# Tuning a nanobody against a glutaredoxin

The target is glutaredoxin from Eubacteriales: MKDVLMFMTSWCPYCKKAFSMIDEVRGEKEAYKDVEIVTIDEDKERKYADTFDYYRVPTFYVDGEKVHEGAATIDNIRKVFELAVG

The starting nanobody, numbered sequentially along its chain, is: QVQLQESGGGLVQPGGSLRLSCTASESAFGINRMGWYRQISGKERELVARIIIAIDSIDYSDSVKGRFTITRDNTKNTVYLQMNSLKRGDTAVYYCNARLITSTGSEEIWGQGTQVTVSS

Co-folded model of the target and the binder:
Amino acid sequence: MKDVLMFMTSWCPYCKKAFSMIDEVRGEKEAYKDVEIVTIDEDKERKYADTFDYYRVPTFYVDGEKVHEGAATIDNIRKVFELAVG
Amino acid sequence: QVQLQESGGGLVQPGGSLRLSCTASESAFGINRMGWYRQISGKERELVARIIIAIDSIDYSDSVKGRFTITRDNTKNTVYLQMNSLKRGDTAVYYCNARLITSTGSEEIWGQGTQVTVSS
Repeated sequence: MKDVLMFMTSWCPYCKKAFSMIDEVRGEKEAYKDVEIVTIDEDKERKYADTFDYYRVPTFYVDGEKVHEGAATIDNIRKVFELAVG
Repeated sequence: QVQLQESGGGLVQPGGSLRLSCTASESAFGINRMGWYRQISGKERELVARIIIAIDSIDYSDSVKGRFTITRDNTKNTVYLQMNSLKRGDTAVYYCNARLITSTGSEEIWGQGTQVTVSS
């Protein structure tokens, strides 16, 4: 199981949509049940977030590699889960 | 730079209790896992208890289940290990461990260790 990191803000509508899609995708396969997504609010954790090379939220990293940046489709979220398990 | 500070070790009689604490030096920094390993003299370092933060799950080794309890204080980046019903076989150096997610991947961070000695 690879580590997943999601940068977000509490007010961002694209992040809210991504959280809804994450909940949906997690329910699609038993293997996804235990995928560990660490959620970082970039407004609260600015110093840590600034060590990463991204410009928009939501942004997803899997094992230190950026997988997606910006507004996400459900297929983008499925790819994050597949990379985490696989 | 993240560092881990352990405290709470010492000498205790069999059947006694100790509470270990471990605090990460920086708040809110991509820690996904935090917990305790121990090294019994002459043996490999082994898992004692671990919290997986992203899914709020706890792992215990079989040798400590029912006797040890790990808890976390999110506001202080601190984990605690309550060790009850201590046995001579629990004598070891206890190490705090954290798994940190960075821009280059995941890193394991270790404390310096704290000695727990169970002896009459």

All structures and binding outcomes here are computational predictions, and none has been tested by experiment.

## Contacts across the CDR loops

Q: What does R99K, in CDR3, do to the starting design?

A: The variant ranks about the same, so R99 stays. Arginine lies against target D3 and forms a salt bridge with it. Lysine keeps the bridge, which suggests that the positive charge matters more than the shape carrying it.

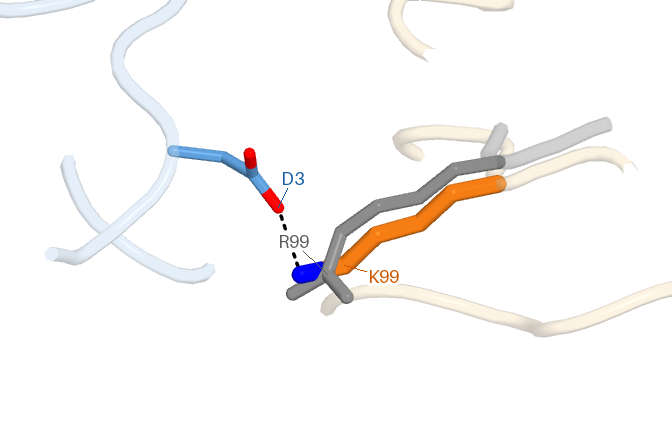
R99K beside target D3, with the old side chain in gray, the new one in orange and the target in blue. Each close-up shows one of several predicted models, with close polar atoms joined by dashes; the text follows the consensus of the predictions, so the two can differ.

Q: How does F29V/I55F/S103I fare, with one mutation in each CDR?

A: It is a far better predicted binder and becomes the working design. V29 rests against target I40, E45 and Y48, where F29 only grazes the last two. F55 extends the isoleucine's contact with target E36 to R26, D34 and V35. I103 keeps target F52 and adds Y61, while binder A54 loses target V38. Broader nonpolar contact probably explains the gain, but no one mutation can take the credit.

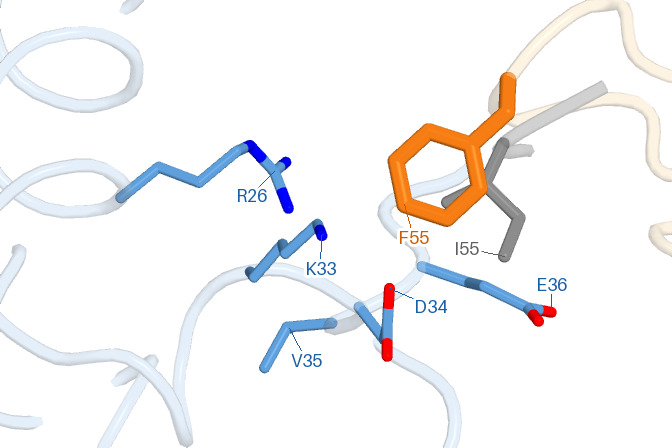
I55F among target R26, K33, D34, V35 and E36.

## Around target D3 and the CDR3 loop

Q: What happens when S106L places a leucine in CDR3?

A: The variant ranks far lower than the working design. S106 donates a hydrogen bond to target D3, and with leucine no reliable binding pose emerges. Replacing a small hydroxyl with a bulky hydrocarbon probably deprives the carboxylate of a partner.

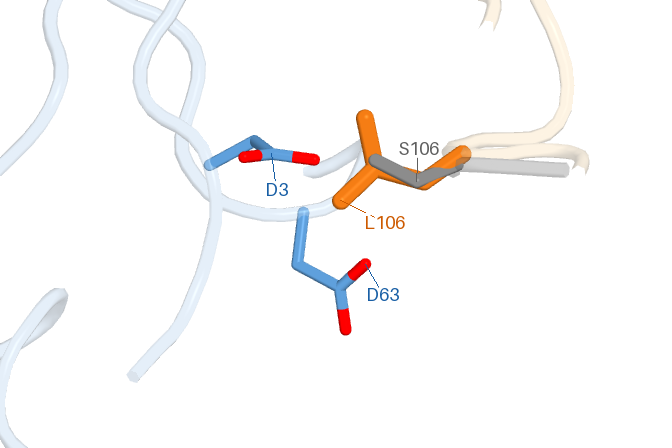
S106L overlaid on the earlier design's pose, near target D3 and D63.

Q: What comes of I52Q/I101V, in CDR2 and CDR3?

A: This pair is predicted to bind far worse, and its placement is uncertain. Binder I52 leans on target E36, while I101 meets target D3, L5 and V38 and makes a backbone hydrogen bond to Y48. Glutamine adds polarity and valine shortens the reach, so either could weaken the fit.

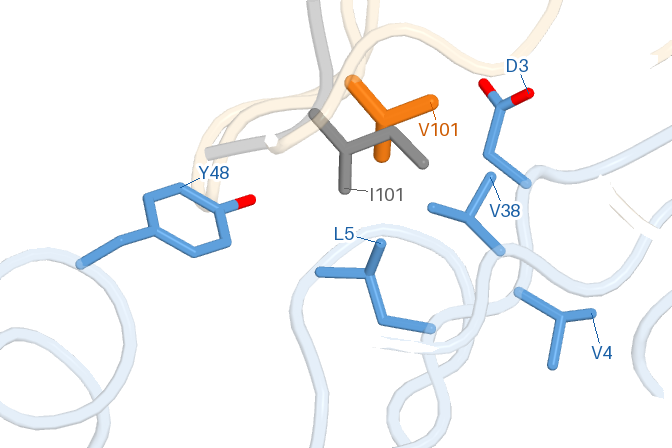
I101V with target D3, V4, L5, V38 and Y48.

Q: R99L/S106K moves a positive charge along CDR3. What is the result?

A: It underperforms badly in silico, with no dependable pose. The side chains that give target D3 a salt bridge and a hydrogen bond are both gone, and a lysine at 106 apparently cannot stand in for them.

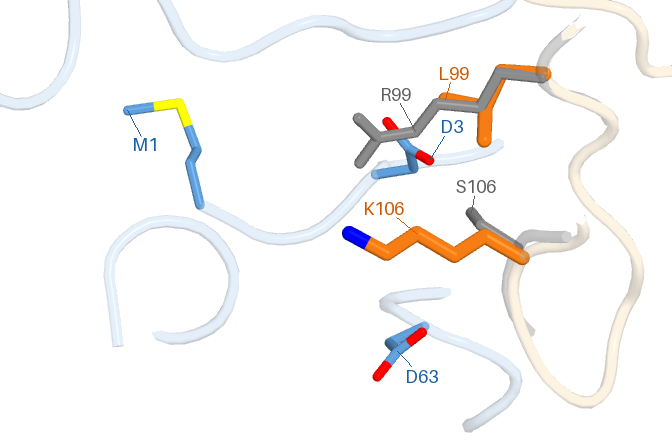
R99L/S106K laid onto the earlier design's pose, near target M1, D3 and D63.

Q: Where does S27P/I103G/G105R, spanning CDR1 and CDR3, rank?

A: It ranks far lower, and the complex cannot be modelled with confidence. Glycine removes the side chain that meets target F52 and Y61. Binder S27 only brushes target E45, as G105 does D63 and G64. Every mutation here adds or removes a proline or glycine, so altered loop shape is another possible cause.

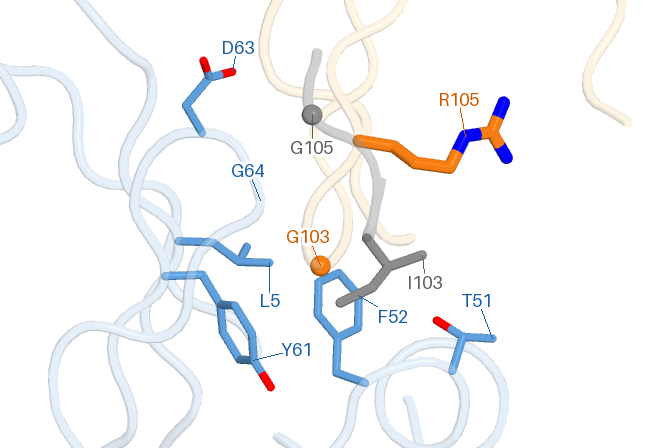
I103G/G105R on the earlier design's pose, with target L5, T51, F52, Y61, D63 and G64.

## CDR2 and target residues 34 to 36

Q: What does I31V/F55Y/G105T do across the three loops?

A: It gives a far poorer predicted binder with no settled pose. Binder I31 has no consistent target contact and G105 very little, whereas F55 lies against target R26, D34, V35 and E36. Tyrosine's hydroxyl may fit poorly there, although the other mutations could instead disturb their loops.

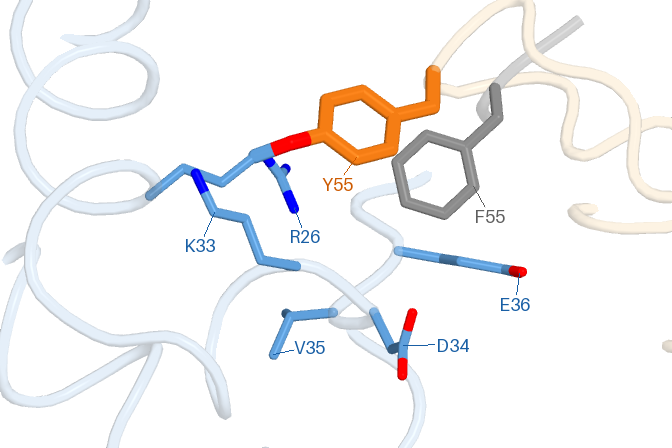
F55Y beside target R26, K33, D34, V35 and E36.

Q: And F55N on its own?

A: This variant is predicted to bind far worse and cannot be placed reliably. The target residues around F55 are mostly charged, yet their carbon segments and backbone offer a surface for a flat ring. A small polar amide probably cannot cover it.

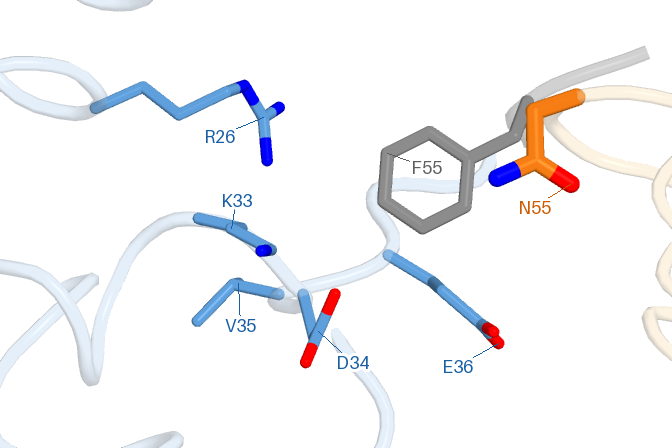
F55N with target R26, K33, D34, V35 and E36.

## Near target L5, Y48 and F52

Q: How does I101A, in CDR3, compare with the working design?

A: It ranks far lower, with no convincing pose. Alanine could in principle still make the backbone hydrogen bond to target Y48. The likelier loss is the isoleucine side chain's contact with target D3 and the hydrophobic L5 and V38.

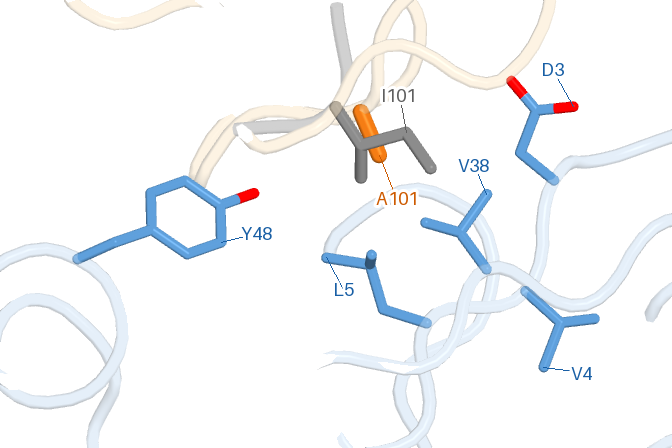
I101A facing target D3, V4, L5, V38 and Y48.

Q: What about T102L, one residue along?

A: The ranking is essentially unchanged, and T102 stays. Threonine skims target F52 and G64, and leucine only F52, while binder N32 loses its contacts with target E36 and V38. Extra hydrophobic bulk seems to offer little at the edge of the interface.

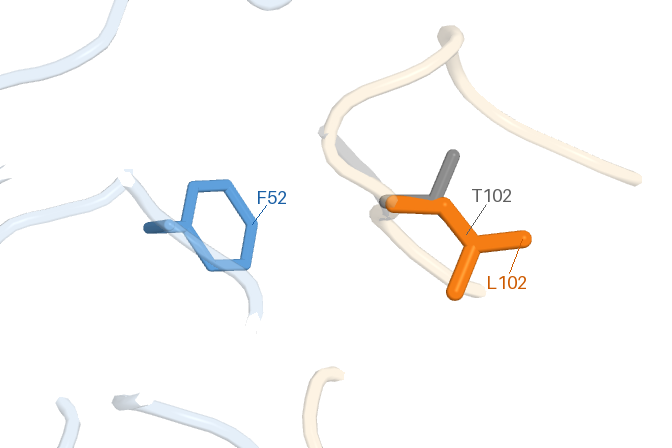
T102L near target F52.

Q: What follows from I101L/T104R, both in CDR3?

A: The variant outperforms the working design in silico and replaces it. L101 keeps target D3, L5 and V38, along with the backbone hydrogen bond to Y48. R104 lightly touches target D63 and G64, where threonine grazes only G64. The contacts hardly explain the gain, though leucine's shape or a positive charge near D63 might contribute.

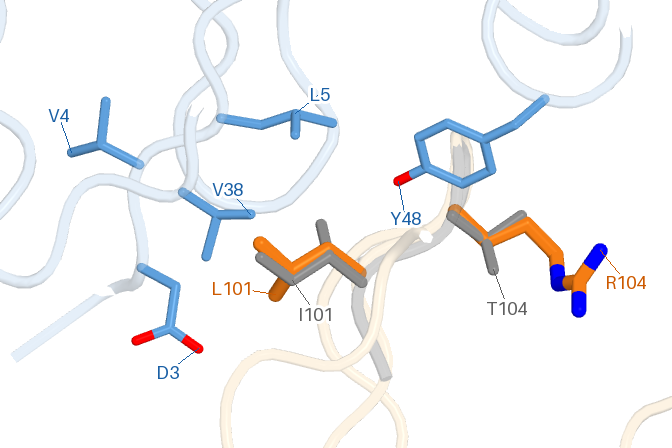
I101L/T104R with target D3, V4, L5, V38 and Y48.

Q: How do the two tyrosines of R33Y/L101Y, in CDR1 and CDR3, fare?

A: They make a far poorer predicted binder whose pose is unresolved. R33Y removes a salt bridge to target E36, and L101Y puts a large ring where leucine meets target L5 and V38. Lost charge, crowding or both may be responsible.

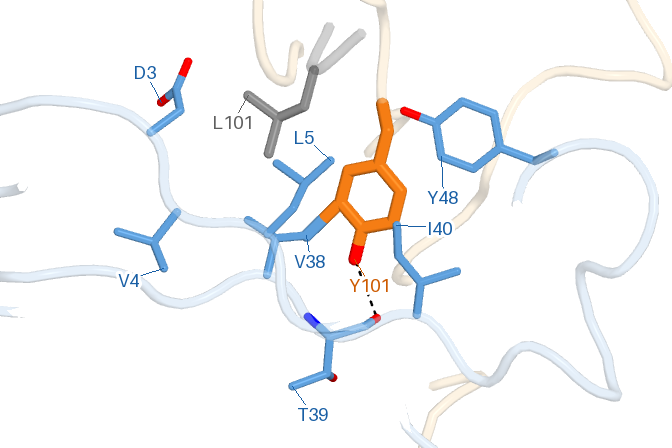
L101Y among target D3, V4, L5, V38, T39, I40 and Y48.

Q: What is the effect of M34I/I103P, in the same two loops?

A: It ranks about level with the working design and is not carried forward. Neither residue at binder position 34 steadily contacts the target. I103, which in this design rests only on target F52, gives way to a proline that meets T51 and F52. A compact nonpolar ring appears to serve about as well.

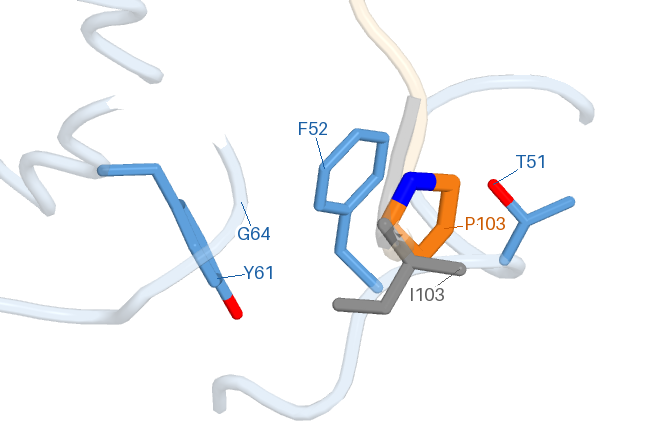
I103P beside target T51, F52, Y61 and G64.

Q: G30A/G105A adds a methyl group each to CDR1 and CDR3. What happens?

A: The variant underperforms by a wide margin in silico and has no trustworthy pose. Binder G30 only grazes target Y48, and G105 target D63 and G64, so lost contacts explain little. One or both sites may need glycine's small size or backbone freedom.

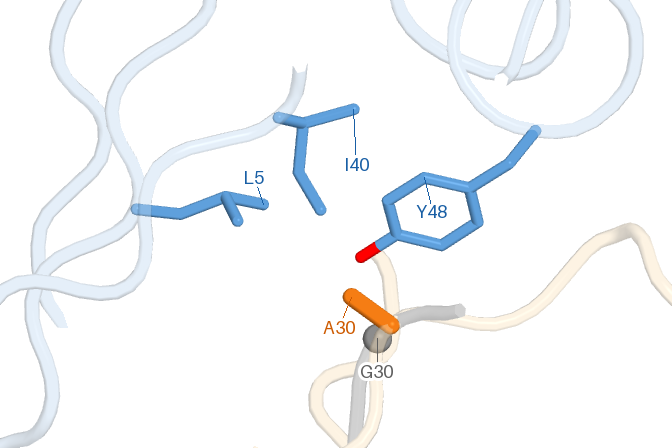
G30A near target L5, I40 and Y48.

Q: How does A54M/L101S/I103V, in CDR2 and CDR3, turn out?

A: It is predicted to bind far worse, with no clear binding mode. Methionine adds bulk where A54 sits against target E36 and I37, and valine trims the side chain on target F52. Serine removes the hydrophobic bulk facing target L5 and V38, which, judging by I101A, could be enough to cause the drop.

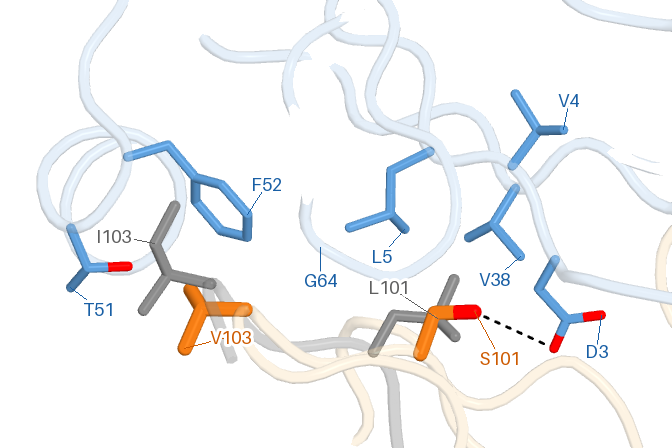
L101S/I103V with target D3, V4, L5, V38, T51, F52 and G64.

## Around target E36

Q: What does N32S do in CDR1?

A: It ranks higher and becomes the working design. N32 forms a hydrogen bond with target E36 and lies against V38, whereas serine only brushes target D3, E36 and V38. The contacts do not explain the improvement, though a smaller residue may let its neighbours settle more easily.

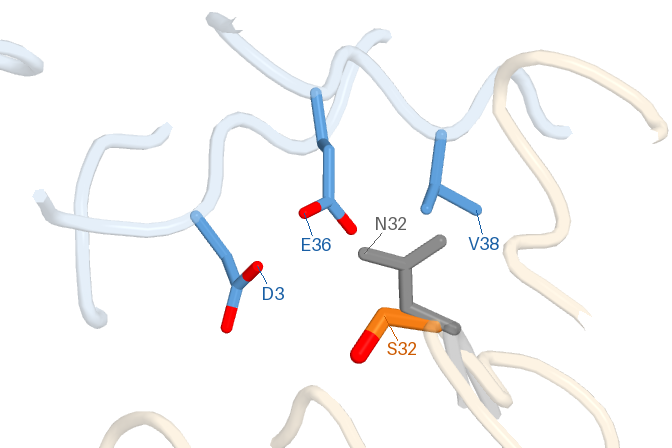
N32S beside target D3, E36 and V38.

Q: Where does F55L/G105E, in CDR2 and CDR3, land?

A: It ranks far lower. L55 keeps target D34 and E36 but loses R26 and V35, and E105 makes no steady contact. Binder A54 gains target V38, while S106 loses the backbone hydrogen bond to target D63 that it makes in the working design. Reduced coverage at 55, or a negative charge near D63, could account for the result.

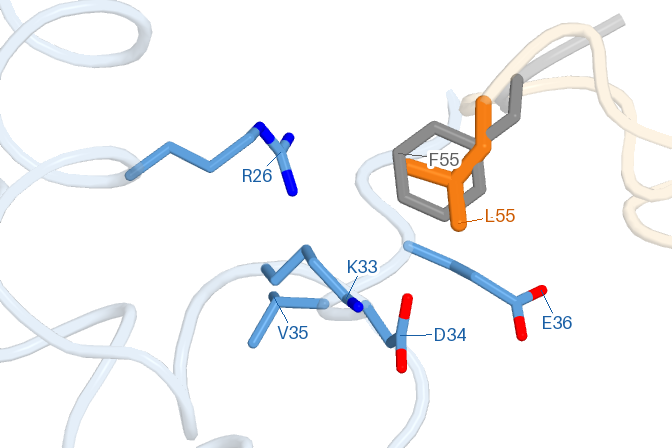
F55L among target R26, K33, D34, V35 and E36.

Q: What comes of S32E/F55E/S106L, which alters every CDR?

A: It is a far poorer predicted binder, lacking any well-defined pose. Both glutamates replace residues near acidic target side chains (D3, D34 and E36), so repulsion is plausible. The variant also gives up the F55 ring and includes S106L, which ranks far lower even alone.

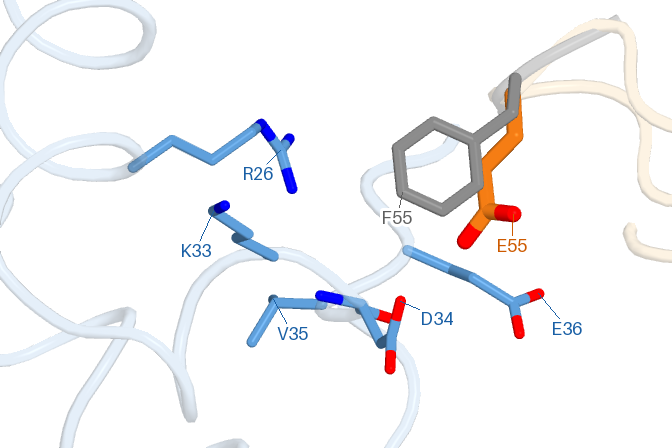
F55E overlaid on the earlier design's pose, with target R26, K33, D34, V35 and E36.

## The whole interface

The best design carries F29V/N32S/I55F/I101L/S103I/T104R. It ranks far higher than the start, and its interface is predicted with confidence.

Its sequence is: QVQLQESGGGLVQPGGSLRLSCTASESAVGISRMGWYRQISGKERELVARIIIAFDSIDYSDSVKGRFTITRDNTKNTVYLQMNSLKRGDTAVYYCNARLLTIRGSEEIWGQGTQVTVSS

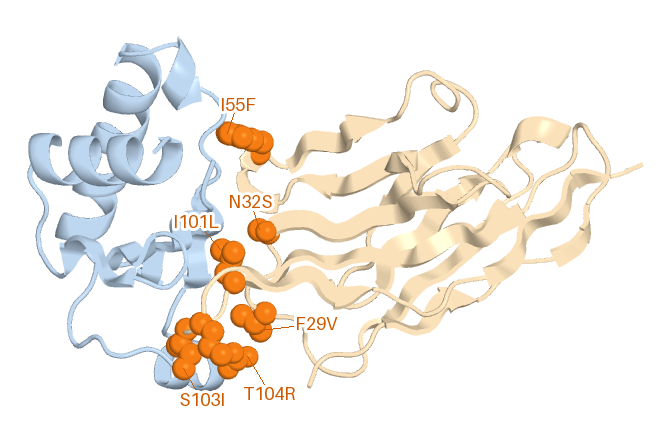
The final complex, with the target in pale blue, the binder in pale orange and side chains that differ from the start as orange spheres.

The predictions favor a binder that gives the target's acidic residues partners: R33 for target E36, and arginine or lysine at 99 together with S106 for target D3. The S106 backbone hydrogen bond to target D63 adds to this network.

They also favor well-sized nonpolar side chains: phenylalanine at 55 against target R26 and D34 to E36, leucine or isoleucine at 101 on target L5 and V38, and isoleucine or proline at 103 on target F52. Binder V29, I52 and A54 complete the surface, and serine is preferred to asparagine at 32.

The clearest changes to avoid, each predicted on its own to weaken binding sharply, are asparagine at 55, alanine at 101 and leucine at 106. Added negative charge and replacement of G105 also look unfavorable, although both appear only alongside other mutations.